A binder for the Mov34/MPN/PAD-1 family protein of Alicyclobacillus herbarius faces a problem of mixed chemistry. The target carries both greasy and charged side chains, and a partner must shield nonpolar surface from water without leaving buried polar groups unsatisfied. Every structure and binding outcome here comes from computation, not experiment.

The target sequence, possibly one domain of the protein, is: MSSESPVWWNPRVEKECMRWADACLPNEAFGWIYATNHDKAVFSPFPVTATPYGFTVNPQDLVDWAYKSDGLGRVLATFHTHPLSGASFSTSDLTLAAWAEWHVLFVRAGDEWDVRFGRSIKTTKAASKR

The starting design, an 84-residue minibinder, is: MREREREEKKARALAMLRLLLANIRNYPFTREVFLRILRYIRRVARRFGLRDVEEKVDEREDAADDDDERKEVVRELIREILER

Predicted structure:
């Protein structure tokens, strides 16, 4: 559930995400969006063990990616898809959401993807001065 | 600038540890996989200045003989970092 898209979201990143999402159909897709050293958003697809209703990640693959991501710059978001599950986040999705400030969800609607954006929940009494 | 980048890497490390914890269940934990994961946990502990956790990784490296023990060791070490 998102009211605004991130400032780094653009048609190129969306197209990269769509290409991966389409390639994984009918199953869920997963990946990462990170900022390069020049603050450009880049999508990194991440293969998972998936069905149309969910996915799991091999712990060895997670560790291998963690080493890779240390060299890739700032992670902006997690990305995944719901080809059949609708717009609601599962408990597993919320675990993914804690990984980054943003999450991008593609929800299948007919033959198209609807994009949803989420942010990590920040529980604090201090209001942002910005 | 370098300070912001360091804080972001720490946040990513914590999130990665949570993902590992959530995904351990039915995957094989051979000794090679186990040691690779421990090396990552040690690296994270070092990044956070948690010397006691680094030492626990070293102590536990040789103690696990089967898949279930290896998974439990990893869970315990991850939780020690996350509870800090």
């Amino acid at each position: 559930m998102s009211s605004e898209s991130p400032v780094w979201w653009n048609p190129r990143v969306e197209k990269e995400c769509m290409r991966w999402a389409d390639a994984c159909l009918p199953n869920e897709a997963f990946g990462w969006i990170y900022a390069t050293n020049h603050d450009k958003a880049v999508f990194s697809p991440f293969p998972v063990t998936a069905t149309p209703y969910g996915f799991t990640v091999n712990p060895q693959d997670l560790v291998d990616w963690a080493y890779k991501s240390d060299g890739l710059g700032r992670v902006l978001a997690t990305f995944h898809t719901h080809p059949l599950s609708g717009a609601s986040f599962s408990t597993s999705d919320l675990t993914l959401a804690a990984w980054a400030e943003w999450h991008v969800l593609f929800v299948r609607a007919g033959d198209e993807w609807d994009v949803r954006f989420g942010r990590s929940i920040k529980t604090t009494k201090a209001a942002s001065k910005r | 600038m370098r300070e912001r980048e360091r804080e972001e890497k720490k946040a990513r490390a914590l999130a990665m540890l949570r993902l590992l914890l959530a995904n351990i269940r039915n995957y094989p934990f051979t000794r090679e996989v186990f040691l690779r994961i421990l090396r990552y946990i040690r690296r994270v502990a070092r990044r956070f200045g948690l010397r006691d956790v680094e030492e626990k990784v070293d102590e536990r490296e040789d103690a696990a003989d089967d898949d279930d023990e290896r998974k439990e060791v990893v869970r315990e070490l991850i939780r020690e970092i996350l509870e800090r």

This design is the current lead at the outset, although modelling cannot place it reliably on the target. Each mutant makes one replacement in the current lead and is compared with it.

With R12Y in its first helix, the binder is predicted to form the complex about as readily as before. Trading a positive charge for an aromatic ring leaves the placement uncertain, so there are no contacts to interpret.

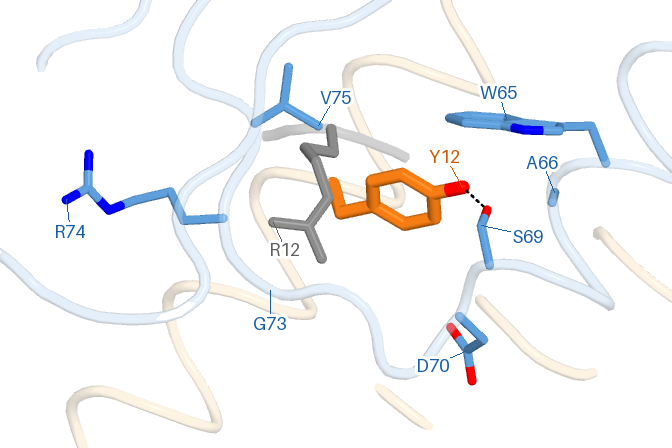
R12Y beside target Trp65, Asp70, Arg74 and Val75, with the old side chain gray, the new one orange and target residues blue. These views use one predicted model apiece and draw its polar contacts as dashes; the text goes by what most predictions agree on, which may be fewer bonds.

For E8D, the computed consequence is no real difference. The replacement shortens an acidic side chain in the first helix, and the binder still finds no definite position.

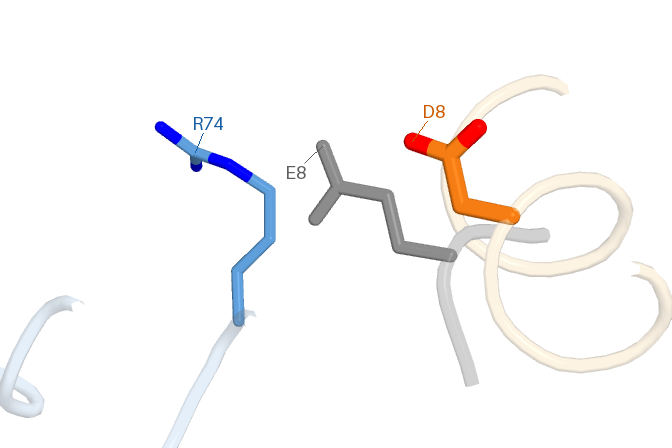
E8D beside target Arg74.

R12N draws a predicted call of no difference. A small neutral amide does no more than tyrosine to settle the binder, and the starting design stays.

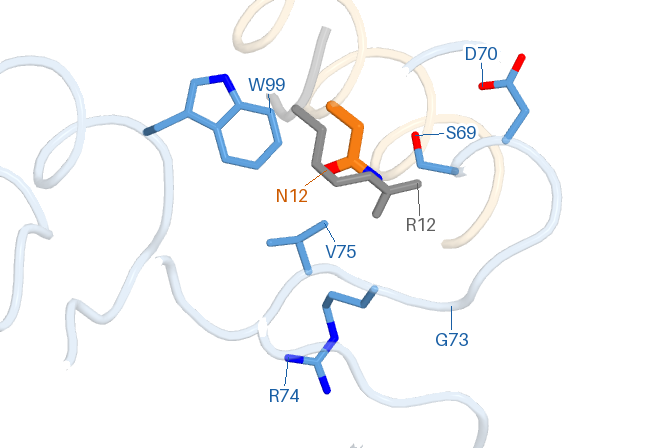
R12N beside target Gly73, Arg74 and Val75.

If the binder takes L20K, the complex is expected to form less readily. A charge replaces a nonpolar side chain in the first helix, but neither version docks convincingly, so contacts cannot explain the loss.

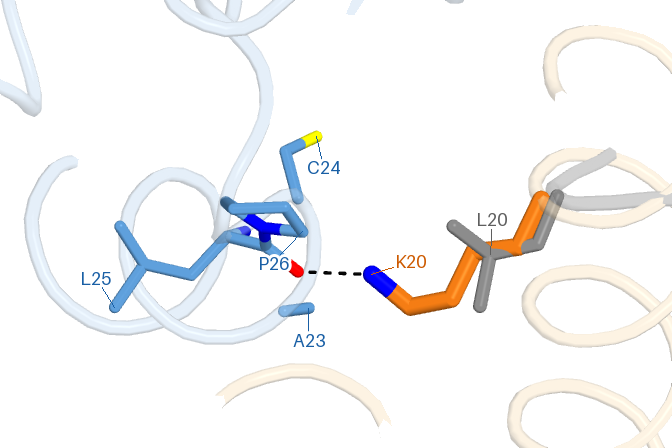
L20K beside target Ala23, Cys24, Leu25 and Pro26, with the old binder laid onto the new pose.

N23S brings a predicted gain. The binder now takes a definite position, with Ser23 of its first helix against target Pro59. The smaller side chain may let the helix approach the proline ring more closely than asparagine allows. This mutant becomes the current lead.

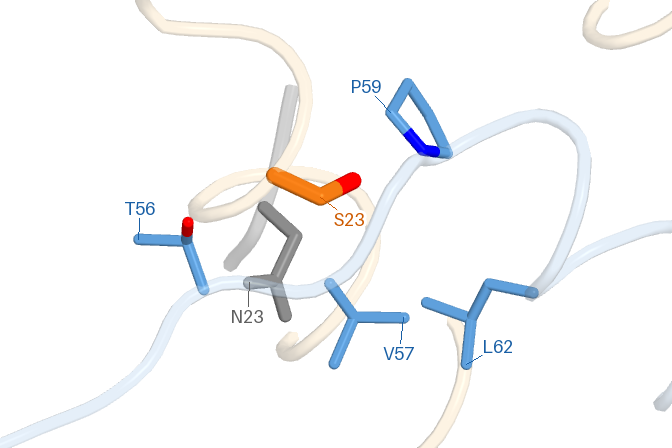
N23S beside target Val57, Pro59 and Leu62.

On I24L, the computed verdict is worse. Either isomer at this first-helix position touches target Pro59. Binder Tyr27 gains a hydrogen bond to target Thr56 and binder Ile37 presses against target Val63, but binder Ser23 leaves Pro59. The changed branching may shift the helix off its close fit.

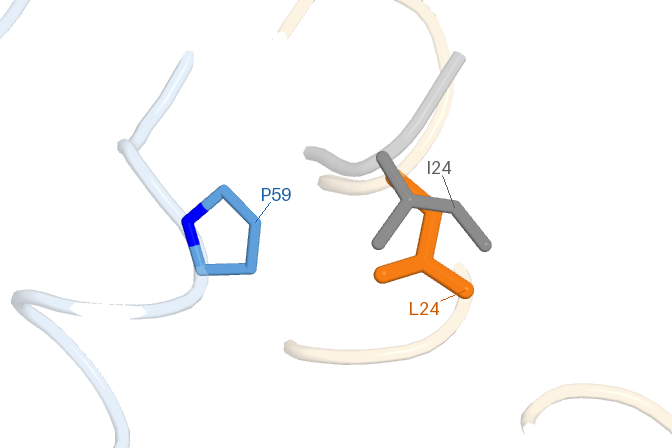
I24L beside target Pro59.

With Y40P, the complex is predicted to form far less readily. Tyr40, in the binder's second helix, lies across Val63, Ala66 and Tyr67 of a target helix, and the mutant has no dependable placement. Proline removes that broad face and probably distorts the binder's helix too.

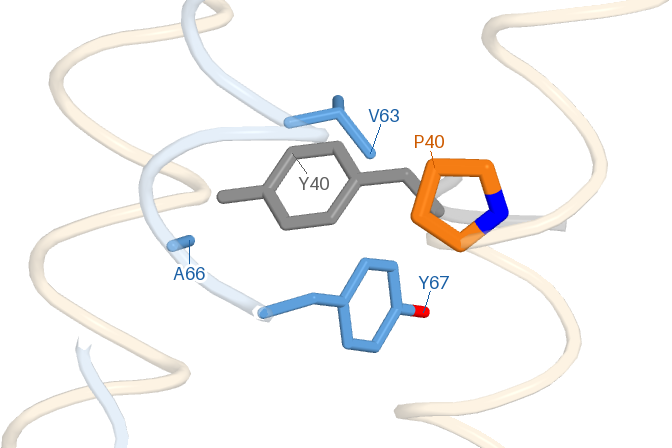
Y40P beside target Val63, Ala66 and Tyr67.

R18A makes no real difference to modelled binding. Arg18, in the binder's first helix, has no consistent partner, so there seems little to lose. Alanine only grazes target Thr95, while binder Ser23 adds a contact with target Val57.

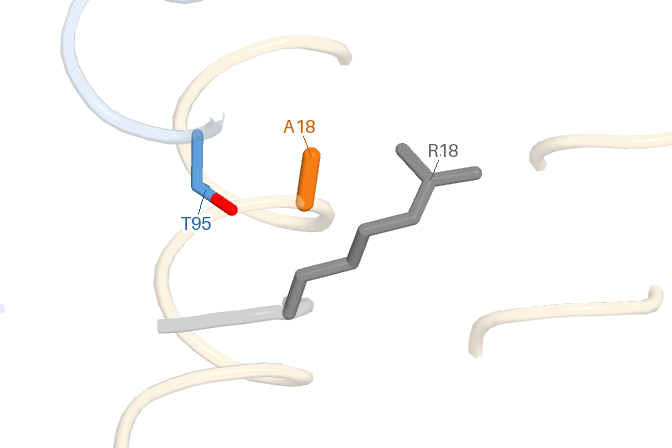
R18A beside target Thr95.

The prediction for Y40M is worse. Methionine suits a helix and is nonpolar, yet the defined pose is lost again. Taken with the proline result, this suggests that target Val63, Ala66 and Tyr67 need the flat ring itself.

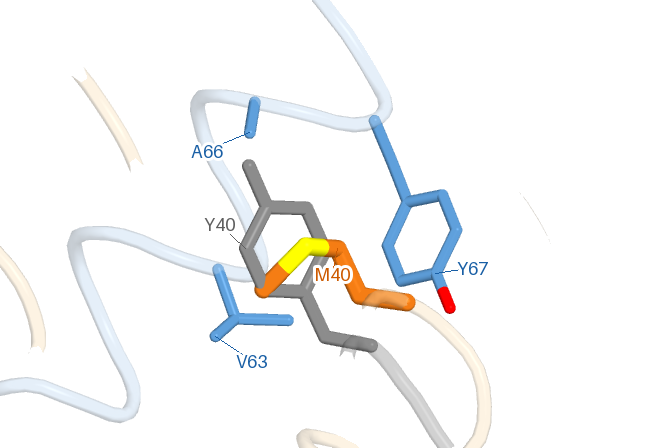
Y40M beside target Val63, Ala66 and Tyr67.

When L20K is made in the current lead, the complex is expected to form far less readily. Binder Leu20 here covers target Pro59, Leu62 and Val63, and with lysine the placement becomes unreliable. Burying a charge against this nonpolar patch is the likely cost.

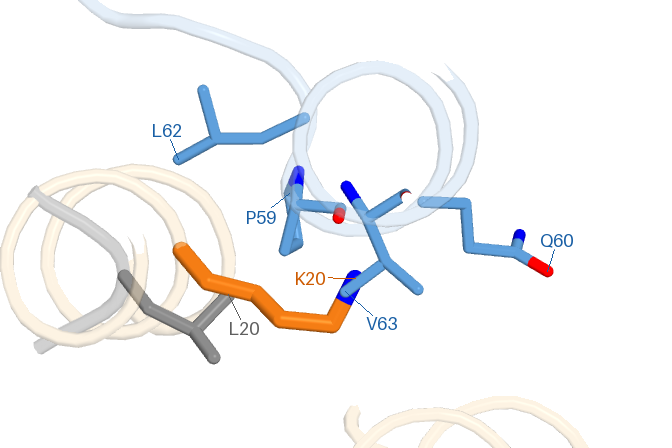
L20K beside target Pro59, Leu62 and Val63, with the mutant laid onto the earlier pose.

I37A results in a predicted loss. Ile37, in the binder's second helix, only brushes target Pro59 and Val63, yet alanine leaves the pose uncertain. Such light contact hardly explains this, and the isoleucine may also brace the binder's own helices.

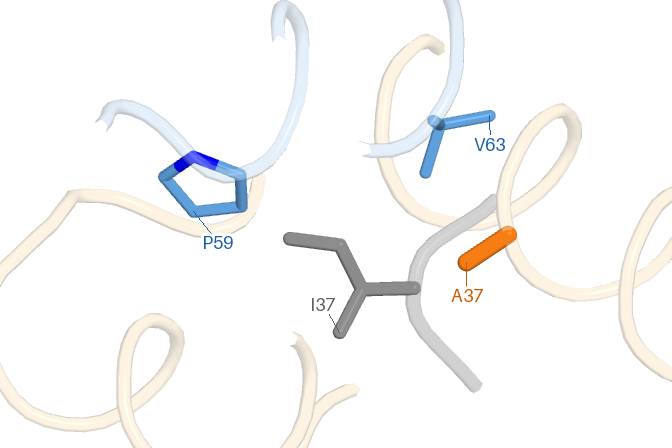
I37A beside target Pro59 and Val63.

For R12F, the computed call is no difference. Binder Arg12 rests against target Trp99, whereas phenylalanine meets target Trp65 and Val75, and binder Ser23 adds target Val57. One set of contacts apparently substitutes for the other.

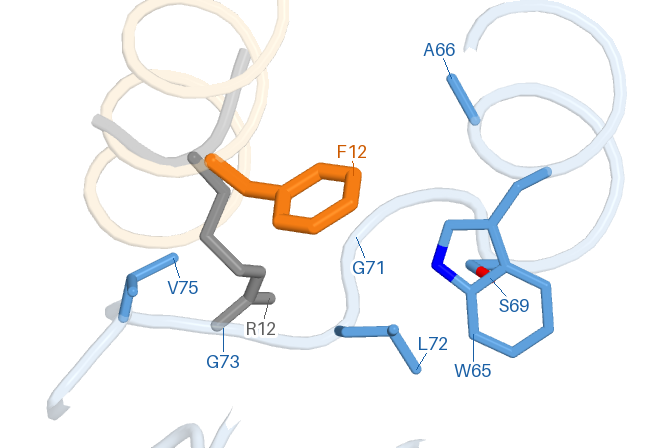
R12F beside target Trp65 and Val75, with the old binder laid onto the new pose.

With Y27W, the complex should form about as readily, according to the model. Tyr27, in the loop between the binder's helices, covers target Asn58, Pro59 and Gln60 and hydrogen bonds to Gln60. Tryptophan gives up that bond but covers target Val57, Asn58 and Pro59, while binder Ile37 settles against Pro59. Either ring seems to serve, and the current lead keeps tyrosine.

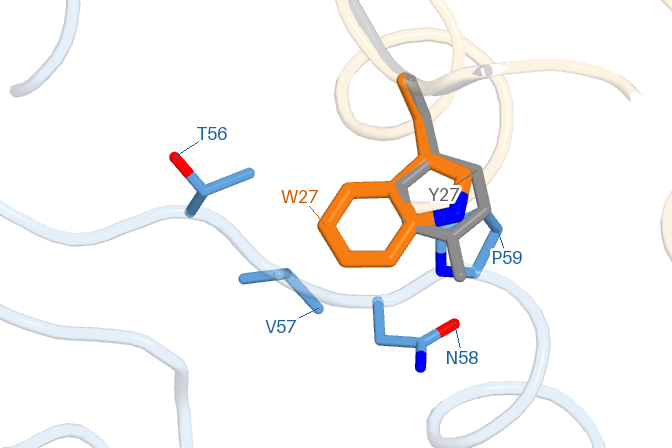
Y27W beside target Val57, Asn58 and Pro59, with the old binder laid onto the new pose.

L19A yields a predicted gain. Leu19, in the binder's first helix, touches target Leu62, Leu96 and Trp99, and alanine keeps only Trp99. Farther along, binder Lys9 gains a hydrogen bond to the backbone of target Asp70, and binder Arg12 reaches target Val75. Removing bulk may let the whole helix seat better. The replacement joins N23S in the current lead.

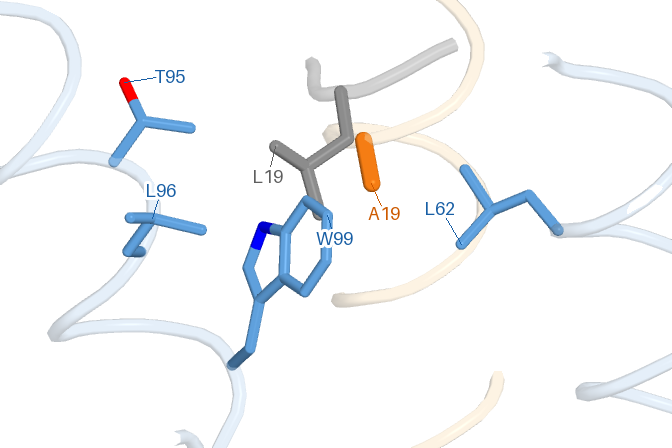
L19A beside target Leu62, Leu96 and Trp99.

V33E is judged no different in predicted binding. Valine and glutamate at this second-helix position both lie against target Gln60, a polar neighbor that can plausibly tolerate a charge. Binder Tyr27 swaps its hydrogen bonds to target Asn58 and Gln60 for one to Thr56, and binder Lys9 loses its bond. New contacts from binder Met16 to target Trp65 and binder Ala19 to target Leu62 may compensate.

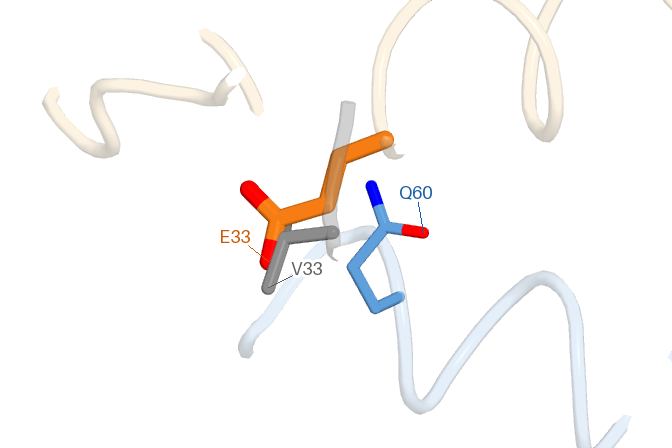
V33E beside target Gln60.

If the binder takes Y27K, the complex is expected to form less readily. Tyrosine here hydrogen bonds to target Asn58 and Gln60 and covers Asn58 and Pro59, while lysine retains only the Pro59 contact. Despite some gains elsewhere, binder Leu20 leaves Pro59, and binder Lys9 and Arg36 lose hydrogen bonds. A flexible chain seems a poor substitute for the ring.

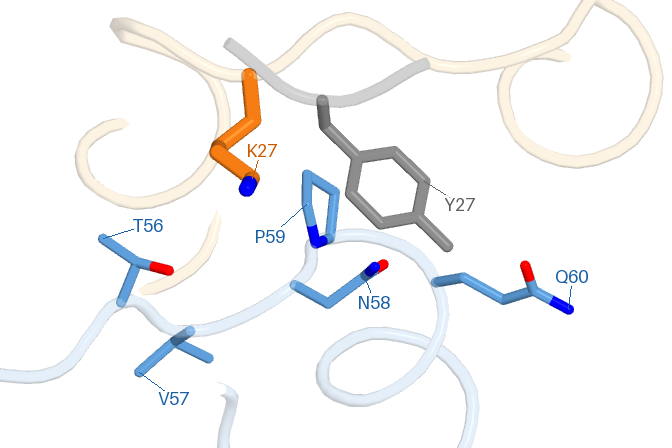
Y27K beside target Asn58, Pro59 and Gln60.

Y27M causes a large predicted loss. The binder no longer docks with any certainty, so nonpolar character alone appears insufficient. Since tryptophan is tolerated, an aromatic face over target Pro59 is the likely requirement, though the contacts do not show why methionine fares worse than lysine.

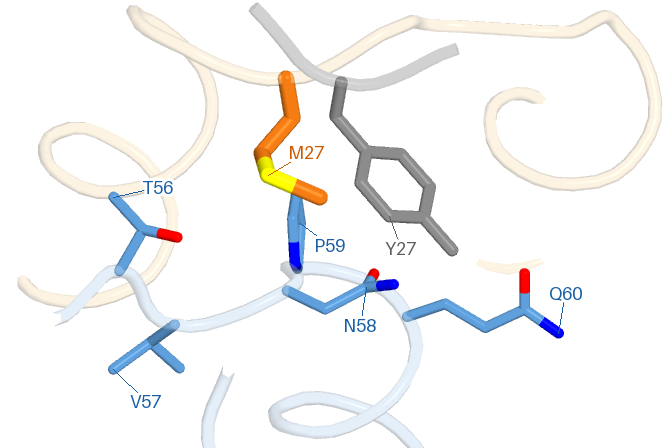
Y27M beside target Asn58, Pro59 and Gln60.

On A15I, the computed verdict is far better. Ala15, in the binder's first helix, only skims target Ala98 and Trp99, whereas isoleucine reaches target Trp32, Val75, Trp99 and Ala100. Binder Met16 gains target Trp32 and Trp65, and binder Ala19 gains target Leu62, although binder Lys9 loses its hydrogen bond. The branched side chain appears to fill a hydrophobic hollow, and this mutant becomes the current lead.

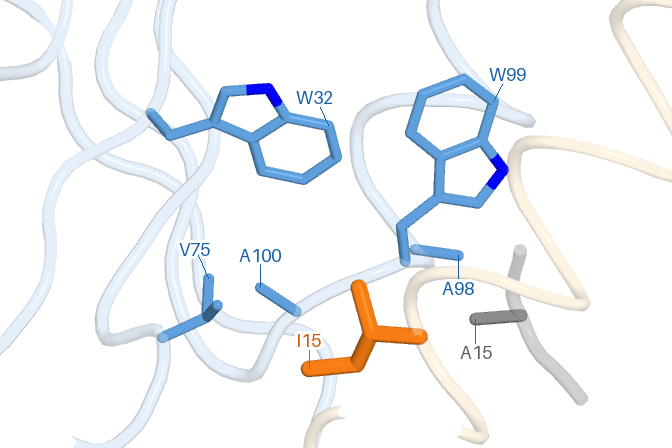
A15I beside target Trp32, Val75, Trp99 and Ala100.

With R12N in this background, the complex is predicted to form more readily. Binder Arg12 hydrogen bonds to the backbone of target Ser69 and touches Asp70 and Val75. Asparagine instead bonds to the backbone of target Gly73 and Val75 and lies against Arg74 and Val75. Binder Arg4 adds a salt bridge to target Asp39, while binder Lys9 meets target Asp70 and binder Arg18 meets target Trp99. The same replacement makes no difference in the starting design, so the short amide probably helps only once the helix is held beside the target's strand. It is kept.

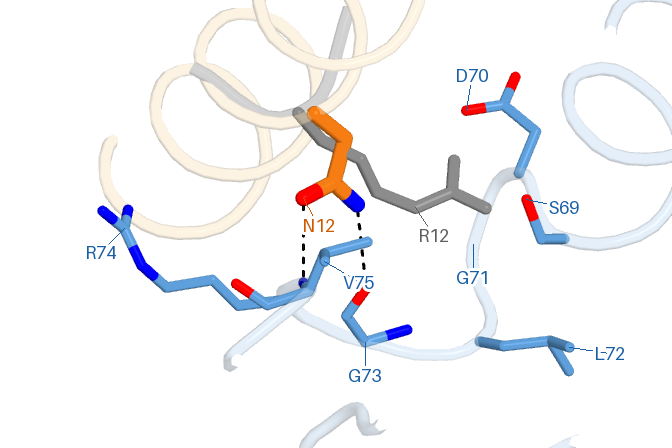
R12N beside target Ser69, Gly73, Arg74 and Val75.

The best design combines N23S, L19A, A15I and R12N. It has a confidently modelled interface and is predicted to bind far better than the starting design.

Its sequence is: MREREREEKKANALIMLRALLASIRNYPFTREVFLRILRYIRRVARRFGLRDVEEKVDEREDAADDDDERKEVVRELIREILER

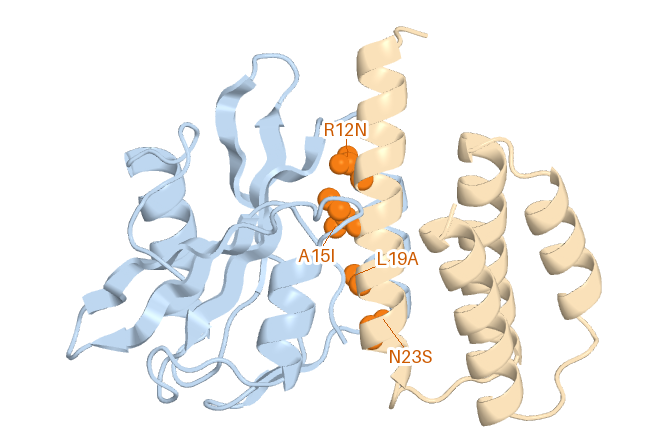
The final complex, with the target pale blue, the binder pale orange and the side chains that differ from the start as orange spheres.

The predictions favor a hydrophobic center with side chains sized to each spot. Binder Ile15 fills the space by target Trp32, Val75 and Trp99, with binder Met16 alongside, and binder Leu20 covers target Pro59, Leu62 and Val63. Binder positions 19 and 23 do better small, while 24 and 37 are best left as isoleucine. Aromatic rings are favored at binder position 27, over target Pro59, and at 40, over target Val63, Ala66 and Tyr67.

At the rim, the models favor asparagine at binder position 12 to pair with the target's backbone. They also show salt bridges from binder Arg4 to target Asp39, binder Arg36 to target Asp64, and binder Arg43 and Arg47 to target Asp70, though no mutant tests these individually. Binder positions 18 and 33 tolerate the replacements tried. The changes predicted to hurt are a charge at 20, flexible chains in place of either ring, proline at 40, leucine at 24 and trimming 37 to alanine.